# Fitting a minibinder to a bacterial phasin domain

The target was a bacterial phasin domain-containing protein, or possibly one domain of it. The site was a largely helical surface, rich in aromatic and other hydrophobic side chains, and a 72-residue minibinder lay against it with two helices.

Target sequence: MNQQFRMVKQMIDMQRASSDGMINSMIMMWDQTGSFLEGAAWLPEEGRKALKQWIDMNKKACENLKNAIDSGYSSMEGFCGATAQKEERHAA

Starting binder: SEMDKYNLKMANLAQSVAIEGVKHDKSDPEKVKRGTSVHENIAAFAKAVEEKSGLKSDADKLTAELKEVLAN

This is the structural model for those sequences.
Amino acid sequence: MNQQFRMVKQMIDMQRASSDGMINSMIMMWDQTGSFLEGAAWLPEEGRKALKQWIDMNKKACENLKNAIDSGYSSMEGFCGATAQKEERHAA
Amino acid sequence: SEMDKYNLKMANLAQSVAIEGVKHDKSDPEKVKRGTSVHENIAAFAKAVEEKSGLKSDADKLTAELKEVLAN
């Protein structure tokens, strides 16, 4: 019983780390793109503003996805942990 | 979808801006490397949108343009 819950938690932790790493890389990509475009002084103001808004939109979407995934993992861990402790108490 | 069309239009513009940035700073290896990396990342994003949506992108054409700039 406890070994199965530890395995599930370990799988959740590994999946969470993999997901977080991938999304953080995407956020870094959008940050790098934004920094490069801010230095494009030859670009008309309207074009630079439109690109900045586009980049910010995609970066925000990545941040929102990360938060949603992290919340889902935290809920799974809390539910599994609470269930395991509750069953141990009743069995005792 | 309209969002996919918008994303491809903006990616095309961003790739073009990266190419112009590389041309502008061609004598600065660090700025060329940074601009090339930005272009490659946006090209990959455009290809992903193309695969999802079935819309066609200019990512490959613009990548060929960048290679010409770097070769000269």

Nothing was measured at the bench: every structure was predicted, and every outcome was computed from those predictions. Each trial mutated the running best and was compared with it.

## Along the first helix

The first trial changed the binder's Tyr6 to Phe and Glu20 to Asp, and computed binding fell sharply. Tyr6 had rested on the target's Trp54 and Met57, and Glu20 on its Trp42. The variant had no reliable pose, so the lost hydroxyl, the shorter acid or both could have been responsible.

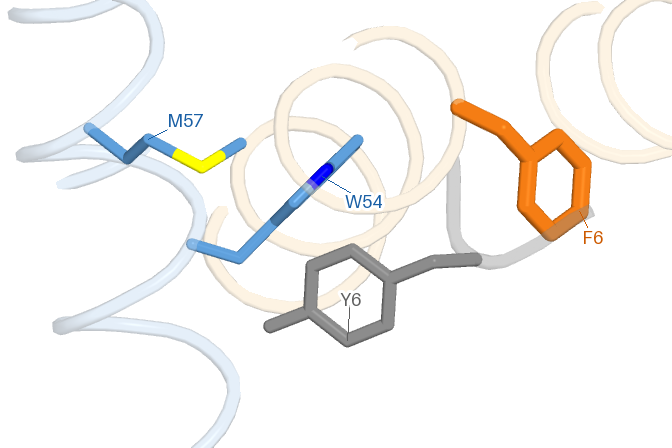
Tyr6 to Phe overlaid on the earlier pose near Trp54 and Met57, with the old side chain gray, the new one orange and target residues blue. The close-ups each come from a single predicted structure, whose polar contacts are dashed; a bond that most other predictions lack is treated as absent in the text.

Ala11 to Asn also sent computed binding far down. The alanine had sat against the target's Trp54, and the mutant could not be placed with confidence. A larger, polar amide probably fitted poorly so close to that ring.

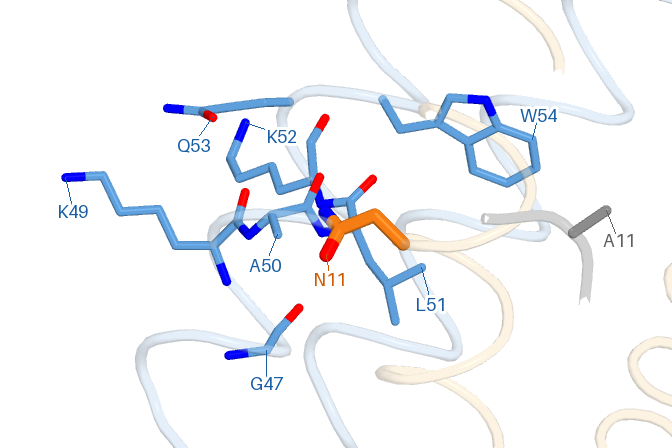
Ala11 to Asn, laid onto the earlier pose near the target's Ala50, Leu51 and Trp54.

Met10 to Trp with Phe45 to Arg brought another steep drop. Met10 had touched the target's Ala50, Leu51 and Trp54, while Phe45, on the second helix, met its Trp30 and Trp54. No dependable pose remained; either bulk or charge may have disrupted this oily patch.

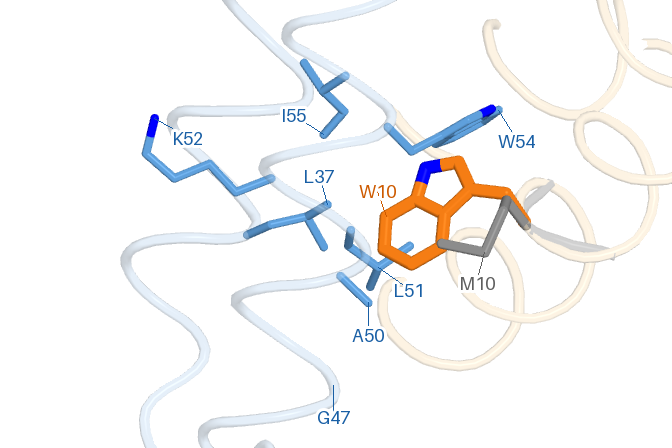
Met10 to Trp on the earlier pose, beside the target's Ala50, Leu51 and Trp54.

## The second helix and the target's Phe36 and Trp30

With Arg34 to Phe, computed binding went up. The arginine had only grazed the target's Phe36, whereas the new ring packed against Gln32, Ser35 and Phe36. A flat, nonpolar face apparently suited this surface, even though the binder's Val17 lost touch with the target's Leu37. This design became the running best.

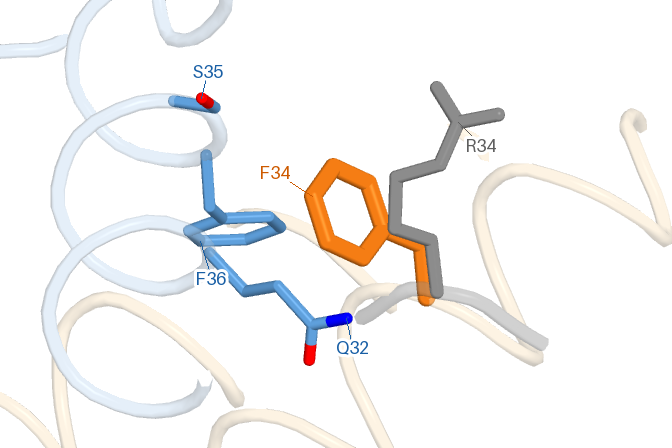
Arg34 to Phe beside the target's Gln32, Ser35 and Phe36.

Next came Ala11 to Pro and Phe34 to Tyr, which lowered computed binding greatly. Proline still touched the target's Trp54, but it tends to strain helices. Tyrosine hydrogen-bonded to the backbone of the target's Gln32 and Phe36, yet kept its packing only on Phe36.

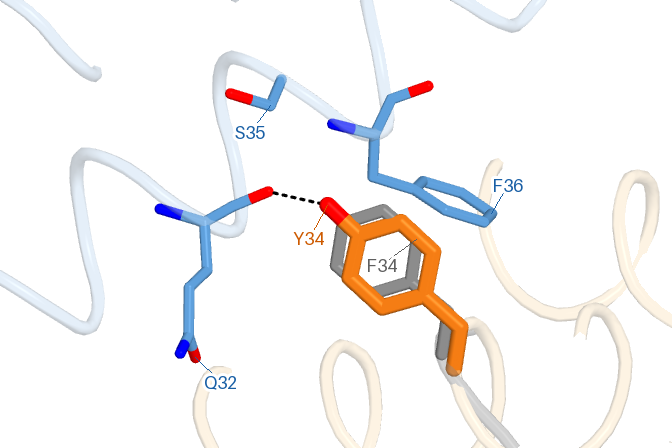
Phe34 to Tyr near the target's Gln32, Ser35 and Phe36.

Computed binding dropped a long way with Phe45 to Leu. Leucine still reached the target's Trp30 and Trp54, though the binder's Ile42 lost contact with the target's Thr33. The contacts hardly explained so large a fall; perhaps the tryptophans needed a broad aromatic partner.

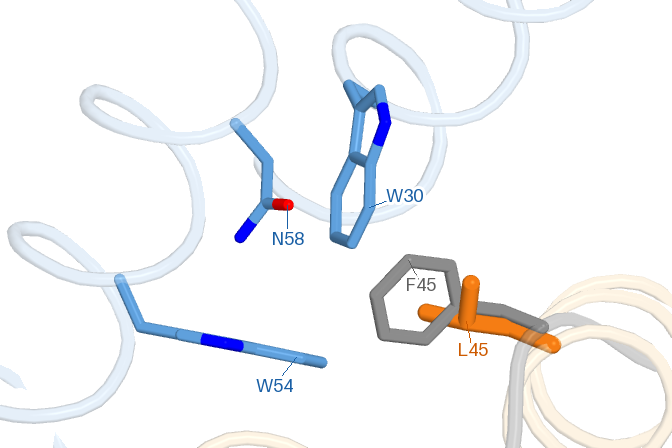
Phe45 to Leu next to the target's Trp30, Trp54 and Asn58.

Phe34 to Tyr, now alone, took computed binding down. Tyrosine hydrogen-bonded to the backbone of the target's Gln32 and packed on Gln32 and Phe36, but left Ser35. The binder's Val17 and Ile42 also lost the target's Trp42 and Trp30, respectively. The new bond seemingly did not repay the lost packing. The milder fall suggested that proline had added harm in the earlier pair.

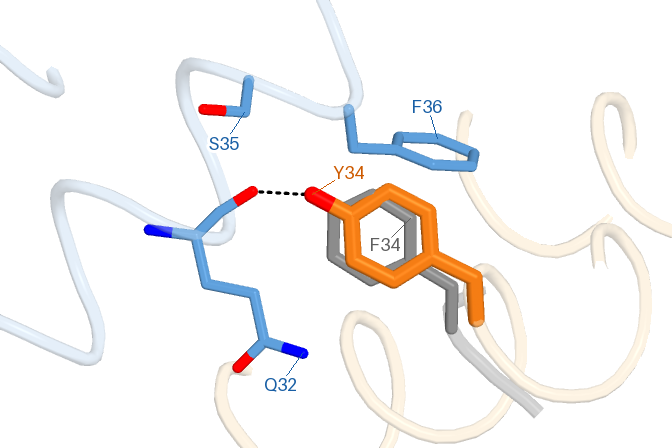
Phe34 to Tyr as a single mutation, with the target's Gln32, Ser35 and Phe36.

Pairing Phe34 to His with Asn41 to Val cut computed binding heavily and left no trustworthy pose. Histidine offered a smaller, more polar ring to the target's Phe36, and valine, a poor helix former, replaced a residue that had touched the target's Met29. Their effects could not be separated.

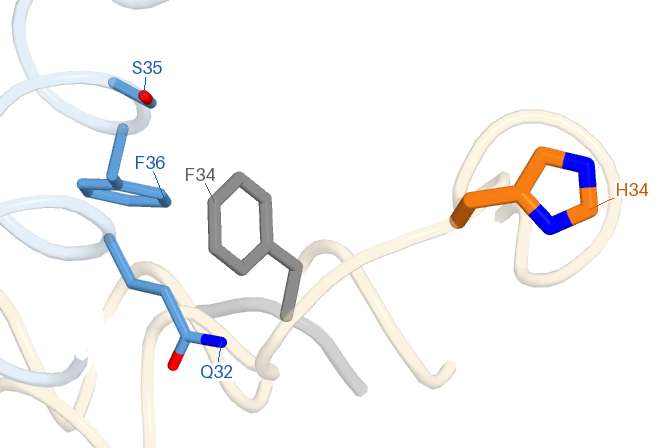
Phe34 to His, superimposed on the earlier pose by the target's Gln32, Ser35 and Phe36.

After Ile42 to Gln, computed binding plunged. The binder's isoleucine had nestled among the target's Trp30, Thr33 and Trp54, and the mutant had no clear placement. Burying an amide among those rings was probably costly.

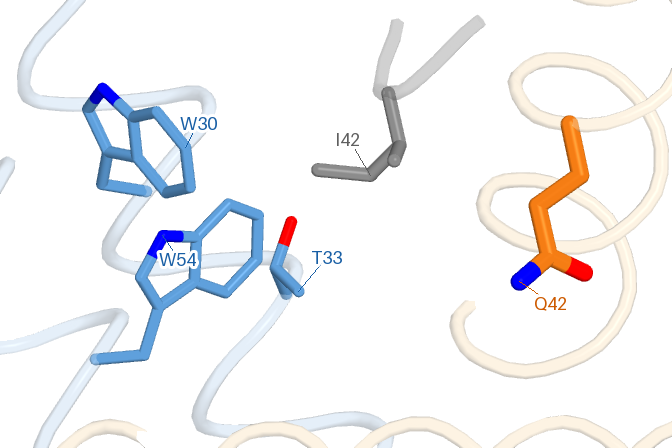
Ile42 to Gln on the earlier pose, among the target's Trp30, Thr33 and Trp54.

## The Trp42 loop and the middle of the site

Glu20 to Leu pushed computed binding far down. Glutamate had lain against Trp42, in a loop of the target, and the leucine variant gave no reliable pose. Leucine might seem a natural partner for tryptophan, and the contacts did not explain the result. Glutamate's reach or polar tip may have mattered.

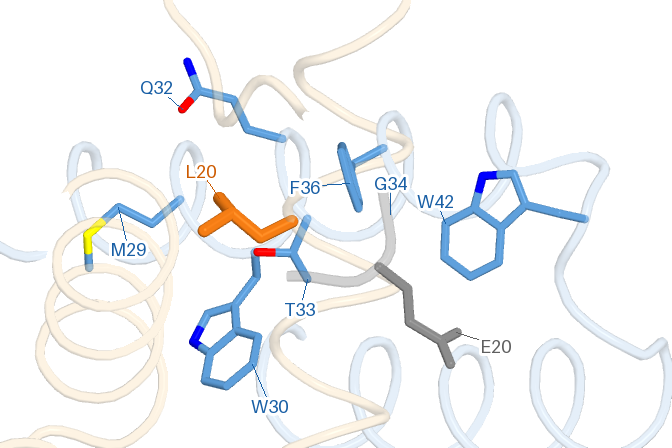
Glu20 to Leu, overlaid on the earlier pose with the target's Phe36 and Trp42.

Computed binding was much lower with Val17 to Asn and Ile42 to Tyr. Asparagine kept valine's contacts with the target's Leu43 and Leu51 but lost its Trp42. Tyrosine retained isoleucine's partners, added the target's Met29 and hydrogen-bonded to its Thr33. However, the binder's Met3, Ala11 and Val38 all lost contacts, so local gains may have come at the expense of the wider fit.

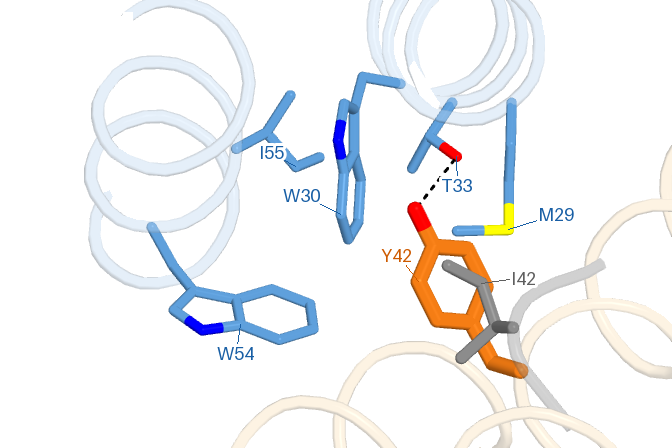
Ile42 to Tyr amid the target's Met29, Trp30, Thr33 and Trp54.

Gly21 to Pro together with Phe45 to Tyr produced a large decline in computed binding, with no credible pose. Gly21 had only brushed the target's Phe36 and Trp42. Proline could have bent the first helix, or tyrosine's hydroxyl could have sat badly by the target's Trp30 and Trp54.

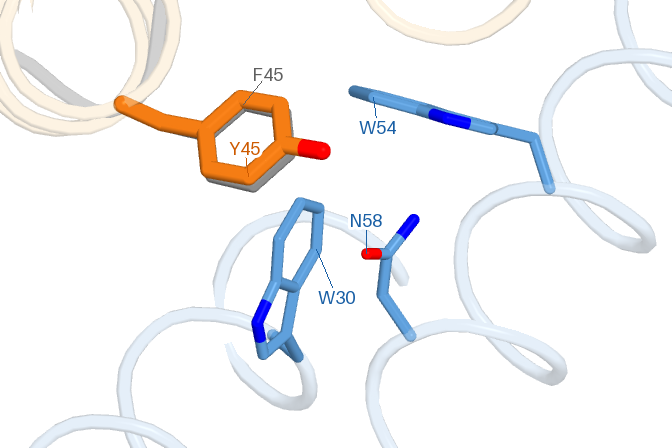
Phe45 to Tyr on the earlier pose, near the target's Trp30, Trp54 and Asn58.

Ala14 to Gly and Phe34 to Tyr drove computed binding well down, again leaving the pose uncertain. Ala14 had scarcely reached the target's Leu51 and Trp54. Since tyrosine alone had cost less, glycine probably contributed, perhaps by loosening the helix.

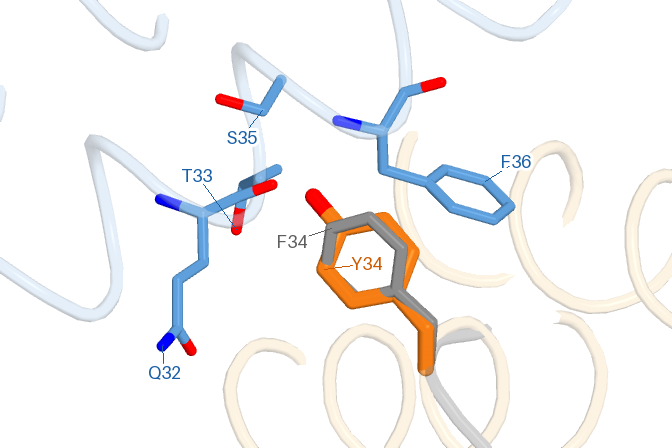
Phe34 to Tyr, laid onto the earlier pose beside the target's Gln32, Ser35 and Phe36.

Glu20 to Trp with Gly21 to Ser lowered computed binding steeply. Both mutations added bulk where the binder had met the target's Trp42. Crowding was plausible, but no convincing pose emerged to show it.

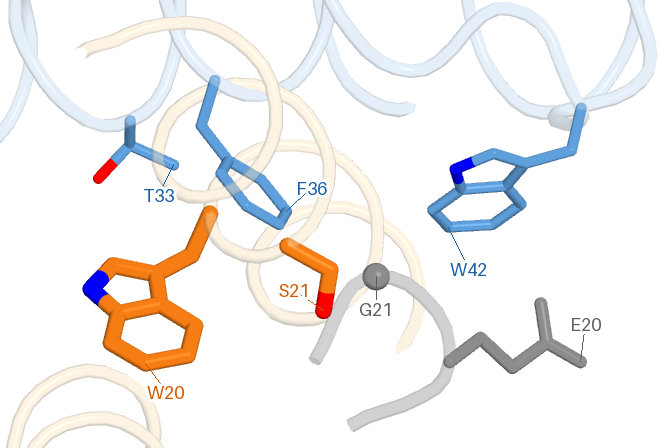
Glu20 to Trp and Gly21 to Ser on the earlier pose, by the target's Thr33, Phe36 and Trp42.

Ala14 to Met and His24 to Arg raised computed binding. Where alanine had just skimmed the target's Leu51 and Trp54, methionine packed on both and extended to Thr33 and Phe36. Arginine lay on the target's Trp42, as histidine had. Filling a hydrophobic gap was a plausible explanation, though neither mutation was tested alone. Both were carried into the new running best.

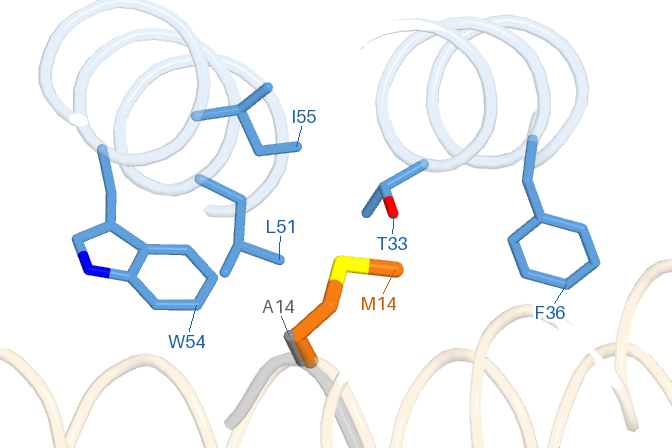
Ala14 to Met among the target's Thr33, Phe36, Leu51 and Trp54.

With Glu20 to Gln and Gly35 to Leu, computed binding went down. Glutamine stayed on the target's Trp42, and leucine packed on its Phe36, which glycine had hardly reached. The binder's Met14 and Val17 found new partners, but Val17, Ala18 and Phe34 lost the target's Trp42, Phe36 and Ser35, respectively. Either that reshuffling or the missing charge may have been the cost.

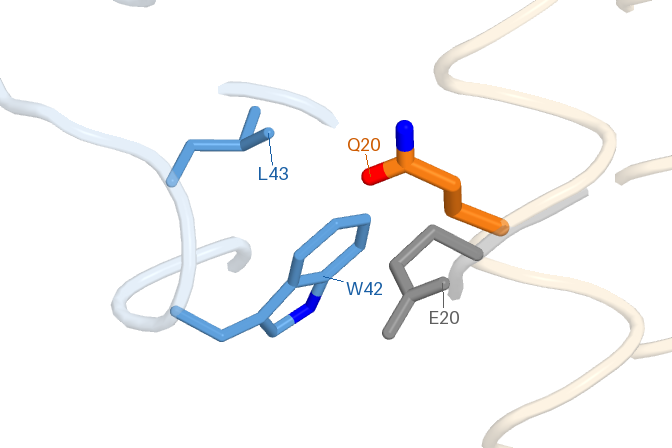
Glu20 to Gln beside the target's Trp42 and Leu43.

## The whole interface

The best design overall carried Arg34 to Phe, Ala14 to Met and His24 to Arg. Its computed binding was far above that of the start, and its interface was predicted with confidence.

Final binder: SEMDKYNLKMANLMQSVAIEGVKRDKSDPEKVKFGTSVHENIAAFAKAVEEKSGLKSDADKLTAELKEVLAN

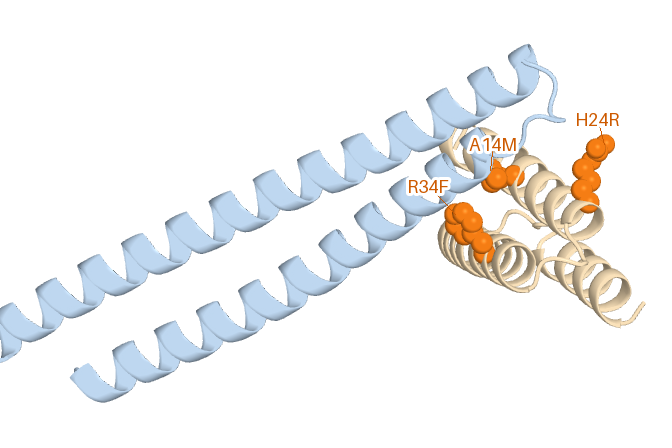
The final complex, with the target pale blue, the binder pale orange and the side chains that differ from the start as orange spheres.

The predictions favored a continuous nonpolar face over the target's aromatic residues. The binder's Tyr6, Met10, Met14, Ile42 and Phe45 surrounded the target's Trp54, alongside a small Ala11 and a hydrogen bond from Asn7. Ile42 and Phe45 also covered the target's Trp30. Against the target's Phe36, phenylalanine was the preferred side chain tried at binder position 34, with Met14, Ala18 and Val38 completing the packing. At the target's Trp42 loop, the favored design combined a hydrophobic Val17 with the long, charged Glu20 and Arg24.

The predictions argued against amides at binder positions 11 and 42, leucine at 20 or 45, and tyrosine at 34. Proline or glycine introduced into the first helix also fared badly, though only in pairs. An extra hydrogen bond or contact was not favored when packing elsewhere was lost with it.